Designing a minibinder for a LytTR family transcriptional regulator

The target is a LytTR family transcriptional regulator from Cyclobacteriaceae, and the sequence used here may be a single domain of the protein. The site of interest is a surface made of strands and neighbouring loops.

Target sequence: MNPKTEVPTKPIQYKVLDNIHPGRIAIPTLEGFEILHVAKILRCEANGNYTKIIYDGNNFPIMVSRQLKCLENALLKSGFLRIHHSHLINPLYIKKILKSEGGQVEMEDGTKIRISKNKDEIIEILFNSFEKI

The binder is a helical miniprotein of 69 residues.

Starting sequence: SKEIQREFYQYLETGLAIQKYARQDDKDSARAFNNFLDAISEFNKKPTAERLQTVKEALEALQAAIAAQ

The predicted pose of the binder on its target:
Amino acid sequence: MNPKTEVPTKPIQYKVLDNIHPGRIAIPTLEGFEILHVAKILRCEANGNYTKIIYDGNNFPIMVSRQLKCLENALLKSGFLRIHHSHLINPLYIKKILKSEGGQVEMEDGTKIRISKNKDEIIEILFNSFEKI
Amino acid sequence: SKEIQREFYQYLETGLAIQKYARQDDKDSARAFNNFLDAISEFNKKPTAERLQTVKEALEALQAAIAAQ
């Protein structure tokens, strides 16, 4: 007599189907993917068809074989701002907002970036993003 | 030229392949990697034979620093 088999009435839903980890991003490597903490990304900078990721705690950038637009799309819902054709920034790492040259942002790594893409929209977003005294 | 660009992409692909071996806590490897990225940036601004040579030398220095870890 075969033992009775209790088959679940519906398939087990795997924990990743509805639970994308918005605080993590997978970047391609030769061997697969490296999973980064989005909160540790200060900015992404275009270098031709490749992108440098400035990552908190690293002594040198992470180089990715993806164009900046690809990272912009992946980081859109995480509040990253494309303020320049070569620069995607995390507003959490802004050190200064400067009025010079029609608006600049200084990042916590000391890099100054002129706001030259979507200027009016970016300035409005930045103006409303921080509690002011 | 196309020959300069092809050689550049070979150096760049080599750098991408070996970057995982550069330890973040090794000062010589970190310096060599930053130098390599700077050389790439300068080449992309103006792709000259001299700047390509700098990319090549920076890649070789990076490989040597990784090997010495």

All structures and binding outcomes described here come from computation, and none has been measured. Each variant carries one mutation and is compared with the current lead, the best design up to that point. The starting design is the first lead.

1. What happens with A to V at position 30, in the binder's second helix? Prediction: the mutation is helpful, and this variant becomes the current lead. The starting design cannot be placed on the target with confidence, whereas the variant can, with V30 resting against target loop residues N59 and F60. Valine's branched side chain offers more nonpolar surface than alanine's methyl group, which probably helps it meet the phenylalanine ring.

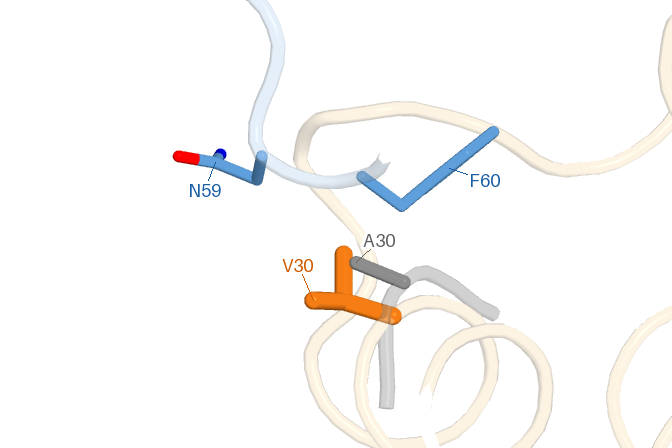
A to V at position 30, with the old side chain in gray, the new one in orange and target residues N59 and F60 in blue. These views use one predicted model apiece and draw its polar contacts as dashes; some don't hold up in repeat predictions, and the text doesn't count them.

2. How does Q to N at position 10, in the first helix, affect binding? Prediction: the mutation is harmless but brings no clear gain, so the current lead stays. Neither side chain keeps a steady contact with the target. Shortening an amide that lies outside the interface would be expected to matter little.

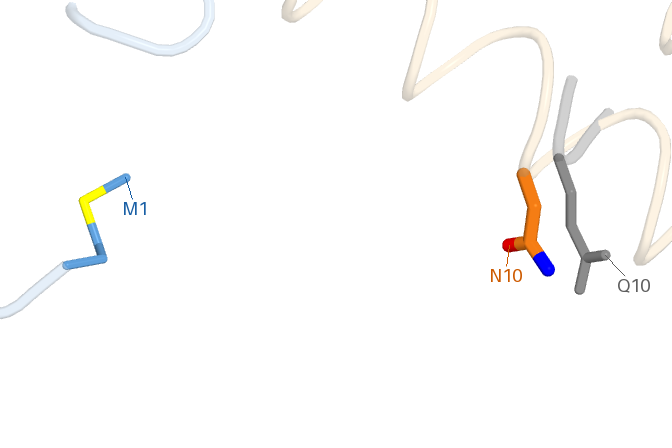
Q to N at position 10, shown with target residue M1.

3. What follows from S to L at position 41, in the second helix? Prediction: affinity falls steeply, and S41 is kept. In the current lead this serine only grazes target N47, yet with leucine the binder has no reliable placement. A small polar residue may suit this edge of the site better than a bulky nonpolar one, even though it makes little contact itself.

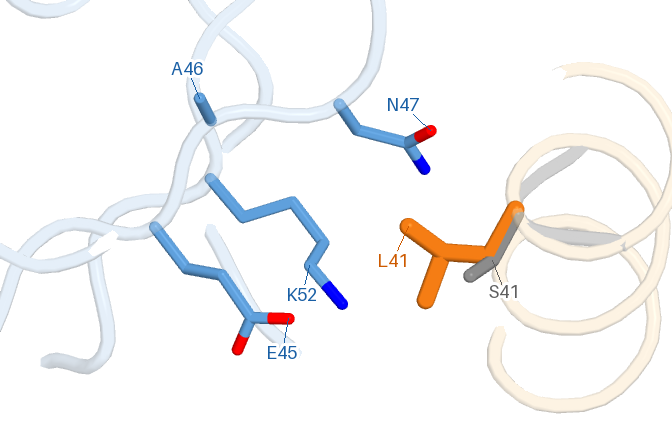
S to L at position 41, laid onto the earlier design's pose, with target residues E45, A46, N47 and K52.

4. What does Y to D at position 9, in the first helix, do? Prediction: affinity rises, and D9 joins V30 in the current lead. Neither the large aromatic tyrosine nor the small acidic aspartate touches the target consistently. Elsewhere, binder N34 comes to lie against target F60, while binder L37 loses contact with target K52. These shifts do not clearly explain the gain.

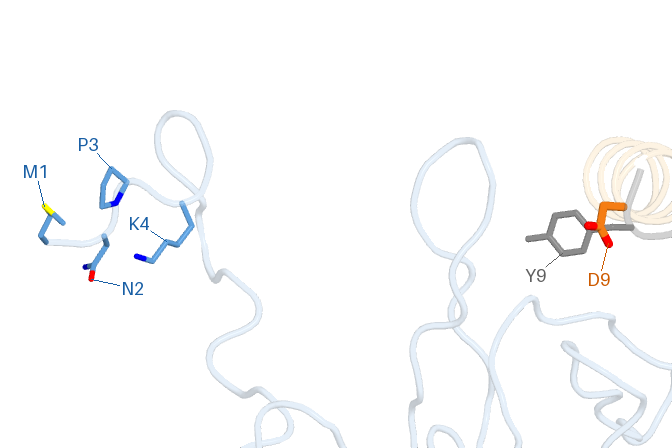
Y to D at position 9, shown with target residues M1, N2, P3 and K4.

5. How does the binder fare with Q to S at position 24, in the loop between its first two helices? Prediction: this is very damaging, and the variant is set aside. Q24 lies against target N58 and F60. Its backbone hydrogen bonds to target N59, and its side chain bonds to that residue's backbone. With serine, no dependable complex emerges, plausibly because serine is too short to reproduce this hold on the target loop.

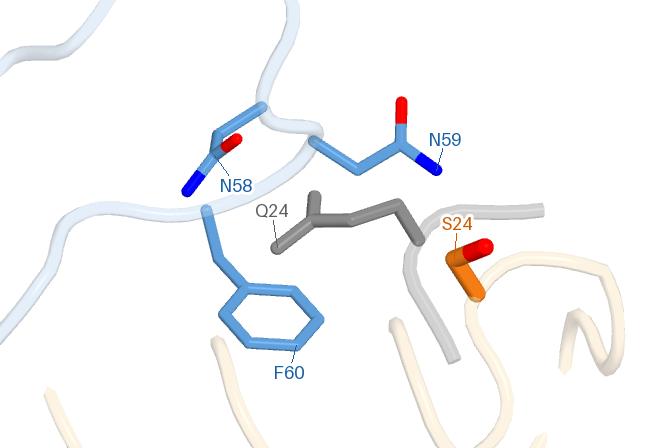
Q to S at position 24, with target residues N58, N59 and F60.

6. What is the effect of F to Y at position 33, in the second helix? Prediction: affinity falls sharply, so the current lead keeps F33. The phenylalanine nestles against target F60 and M63, but the tyrosine variant cannot be positioned with confidence. The only chemical difference is a hydroxyl group, which may be costly to bury among these nonpolar side chains.

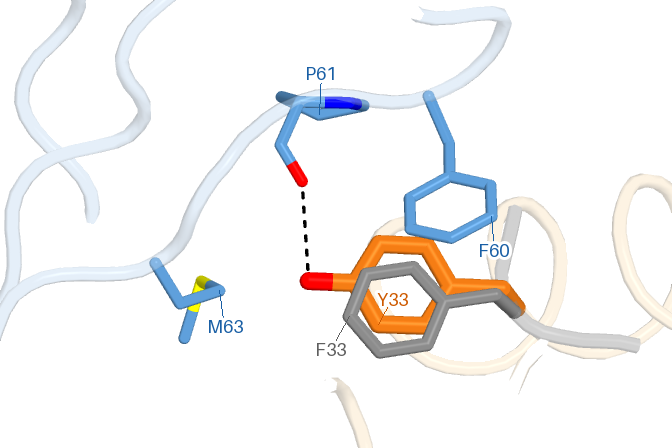
F to Y at position 33, with target residues F60, P61 and M63.

7. What comes of L to N at position 12, in the first helix? Prediction: the mutation is strongly harmful and is not carried forward. L12 sits against target Y50 and M63, and with asparagine the binding arrangement becomes uncertain. The two side chains are broadly similar in size, so the likely problem is a polar amide where the target presents an aromatic ring and a methionine.

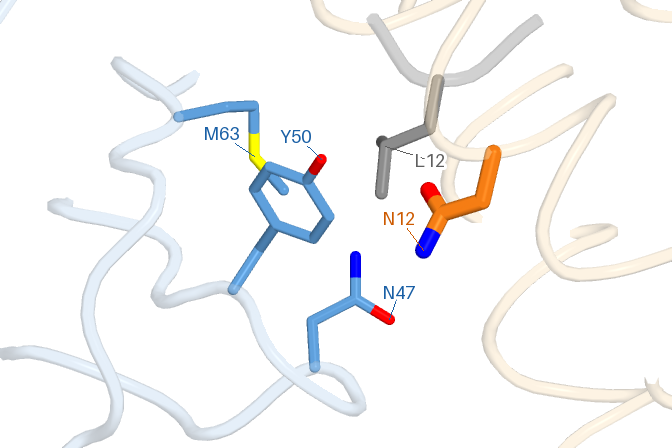
L to N at position 12, with target residues N47, Y50 and M63.

8. How does L to Y at position 37, in the second helix, turn out? Prediction: there is a large fall in affinity, and L37 remains. Leucine contacts target Y50, P61 and M63, in the middle of the site. The tyrosine variant finds no convincing fit, which suggests that a long, rigid ring with a polar tip cannot use the space that leucine fills.

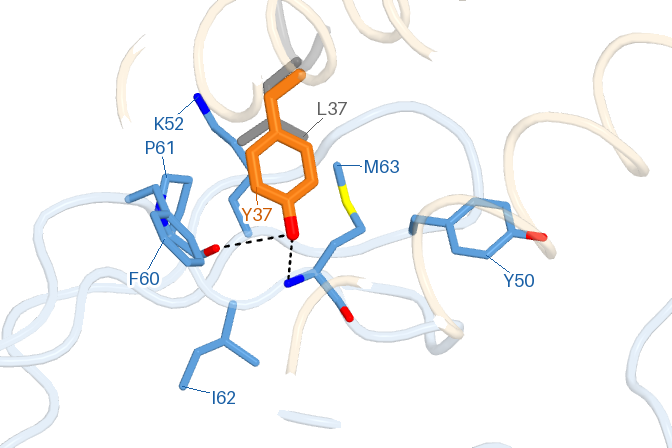
L to Y at position 37, with target residues Y50, K52, F60, P61, I62 and M63.

9. What happens with S to Y at position 41, in the second helix? Prediction: it is harmful, and the current lead is unchanged. Like serine, tyrosine only brushes target N47, and the contact between binder N34 and target F60 disappears. Both larger residues tried here do worse than serine, but size cannot be the whole explanation, since tyrosine costs less than leucine.

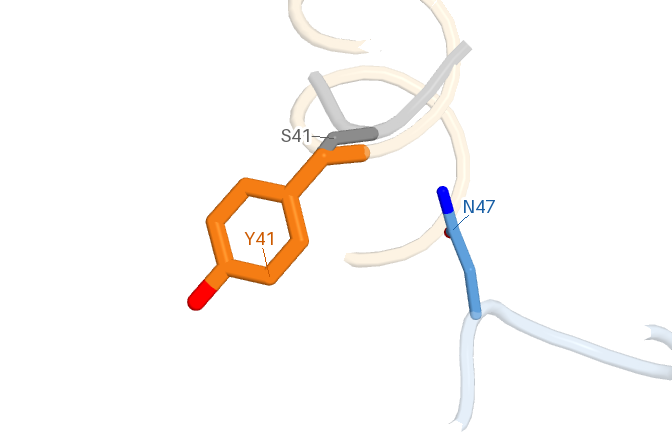
S to Y at position 41, with target residue N47.

10. What does Q to V at position 19, in the first helix, do to binding? Prediction: affinity falls a long way, so Q19 stays. The glutamine lies against target M63 and hydrogen bonds to its backbone. Valine is shorter and has no polar side-chain group to offer that strand, which may be why the variant has no well-defined position on the target.

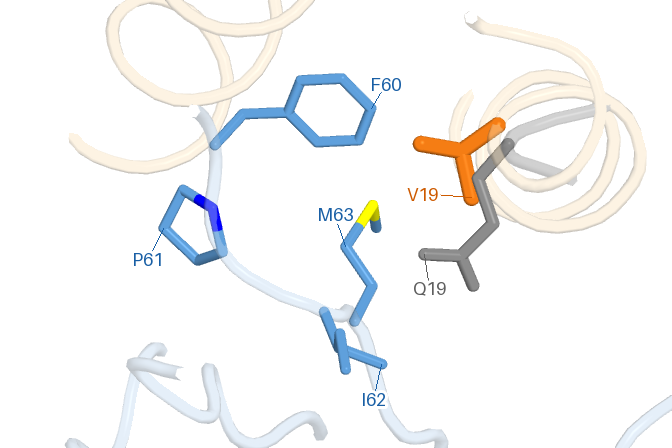
Q to V at position 19, laid onto the earlier design's pose, with target residues F60, P61, I62 and M63.

11. What follows from F to R at position 33, in the second helix? Prediction: the mutation is severely damaging and is dropped. Where F33 covers target F60 and M63, arginine leaves the complex unresolved. A charged, flexible side chain seems a poor match for this patch. Together with the tyrosine variant, this points to a preference for a wholly nonpolar residue.

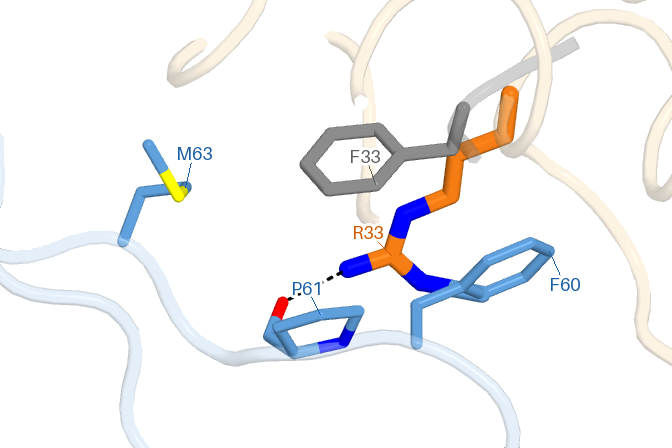
F to R at position 33, with target residues F60, P61 and M63.

12. How does Q to K at position 24, in the binder's loop, compare with the current lead? Prediction: affinity falls greatly, and Q24 is retained. The glutamine's packing and hydrogen bonds along target N58, N59 and F60 give way to an uncertain placement. Lysine has the length that serine lacks but ends in a charged amine, so the amide itself probably matters.

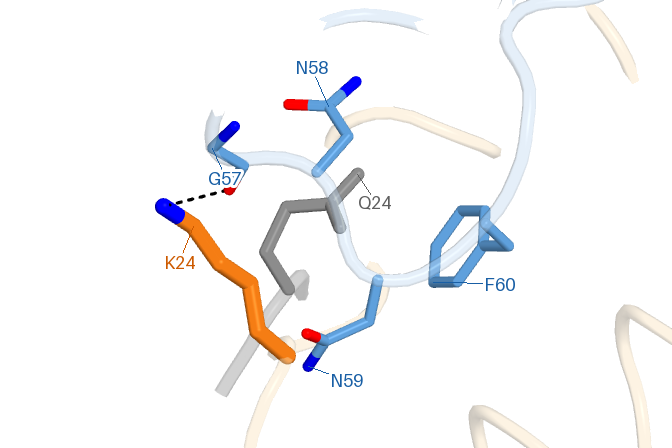
Q to K at position 24, with target residues G57, N58, N59 and F60.

13. What is the effect of Q to K at position 19, in the first helix? Prediction: it is highly harmful, and the current lead stands. With lysine there is no trustworthy model of the complex. Glutamine's neutral amide can both donate and accept hydrogen bonds, while lysine's charged tip can only donate, which may make it a poor partner for the backbone of target M63.

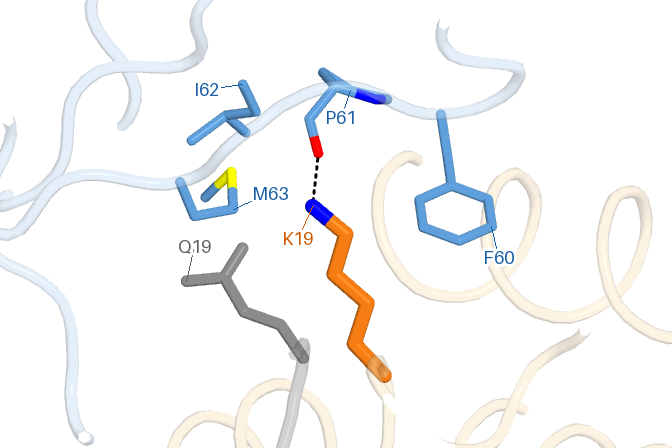
Q to K at position 19, with target residues F60, P61, I62 and M63.

14. What comes of L to V at position 12, in the first helix? Prediction: the mutation is advantageous, and V12 enters the current lead alongside D9 and V30. Valine keeps leucine's contact with target Y50 but not with target M63, and binder F33 also loses touch with M63. In exchange, binder A17 meets target L30, binder L37 regains target K52, and binder N44 hydrogen bonds to the backbone of target N47. A smaller residue that is still nonpolar may let both helices settle more favourably.

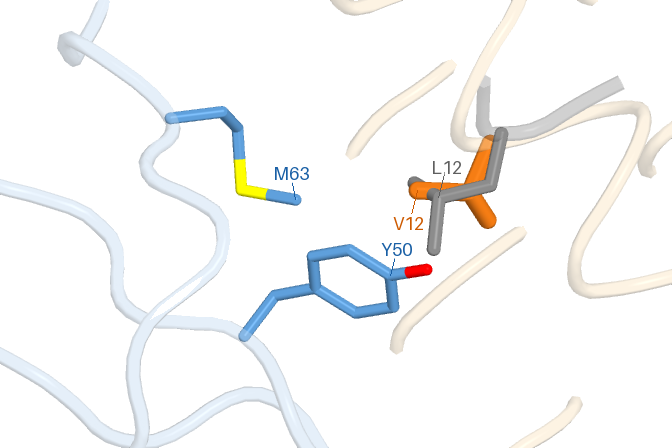
L to V at position 12, with target residues Y50 and M63.

15. How does the binder fare with Q to Y at position 19, in the first helix? Prediction: affinity falls heavily, and the mutation is left behind. Q19 still hydrogen bonds to the backbone of target M63 in the current lead, whereas the tyrosine variant cannot be reliably placed. Tyrosine can form hydrogen bonds, but its bulky ring would hold the polar group elsewhere. All three replacements suggest a need for glutamine's particular reach and chemistry.

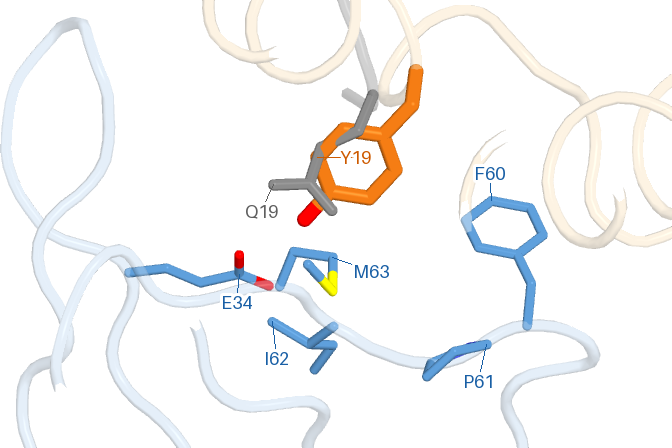
Q to Y at position 19, with target residues E34, F60, P61, I62 and M63.

16. What does V to W at position 12, in the first helix, do? Prediction: the mutation is damaging, so V12 stays. Tryptophan extends beyond target Y50 to M63 and S65, and binder F33 recovers its contact with target M63. However, binder L16, A17 and L37 lose their contacts with target Y50, L30 and K52, respectively. The large ring may gain its own contacts by propping other binder residues away from the surface.

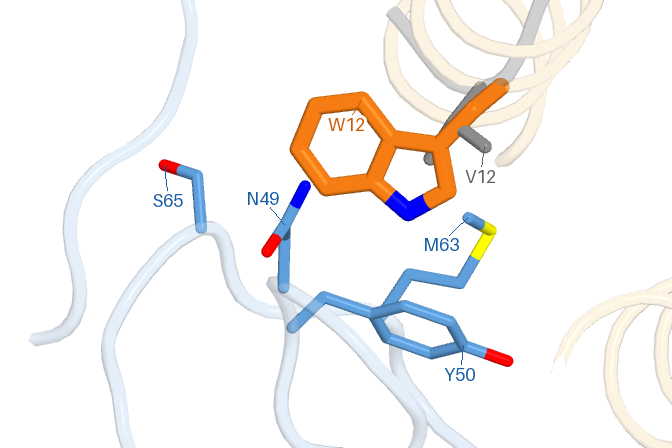
V to W at position 12, with target residues N49, Y50, M63 and S65.

17. What happens with L to I at position 16, in the first helix? Prediction: affinity rises greatly, and this variant becomes the current lead. Isoleucine keeps leucine's contacts with target Y50 and M63 and adds S65. New hydrogen bonds link binder D9 to target Y50 and binder E13 to target S65, while binder A17 parts from target L30 and binder L37 from target K52. The two side chains are the same size, so the gain probably comes from shape: branching nearer the backbone may seat the first helix where its polar residues can reach partners.

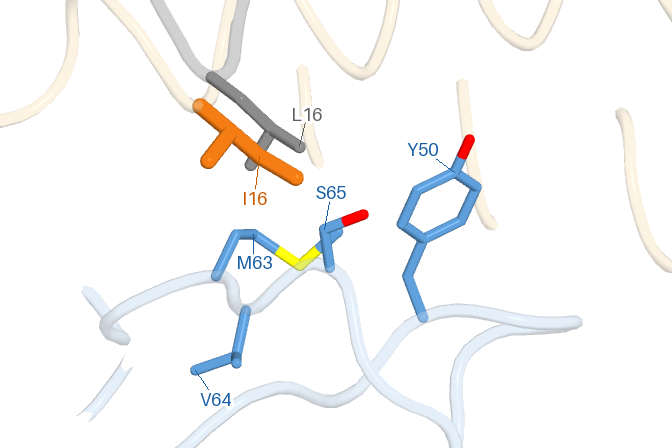
L to I at position 16, with target residues Y50, M63, V64 and S65.

The best design overall is variant 17, which combines Y to D at position 9, L to V at position 12, L to I at position 16 and A to V at position 30. Its predicted binding is far better than that of the starting design, and its interface is modelled with confidence.

Final sequence: SKEIQREFDQYVETGIAIQKYARQDDKDSVRAFNNFLDAISEFNKKPTAERLQTVKEALEALQAAIAAQ

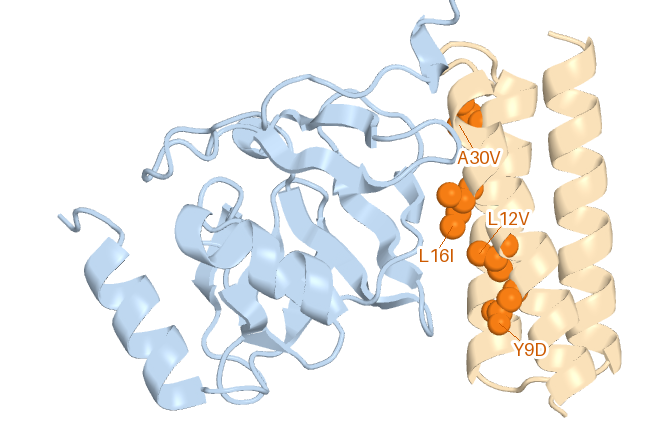
The whole final complex, with the target in pale blue, the binder in pale orange and the side chains that differ from the start as orange spheres.

What this target wants from a binder

The predictions favour a nonpolar centre of closely fitted side chains. On the binder's first helix, compact, branched V12 and I16 meet target Y50, with I16 also reaching target M63 and S65. On the second helix, V30 and F33 cover target F60, and L37 lies against target P61 and M63.

Around that centre, they favour amides that hydrogen bond to the target's backbone: binder Q19 to target M63, and binder Q24 to target N59. The final model also has hydrogen bonds from binder D9, E13 and N44 to target Y50, S65 and N47, respectively, and a salt bridge from binder K20 to target E31. Binder A22 and I40 add packing against target F60 and N47. Of these additional positions only 9 is varied, and aspartate is favoured there even before its hydrogen bond appears.

The predictions argue against polar or charged groups at binder positions 12 and 33, large rings at 12 and 37, bulky replacements for S41, and giving up the glutamine at 19 or 24. Overall, they favour keeping those glutamines while making small adjustments to the size and branching of the nonpolar residues nearby.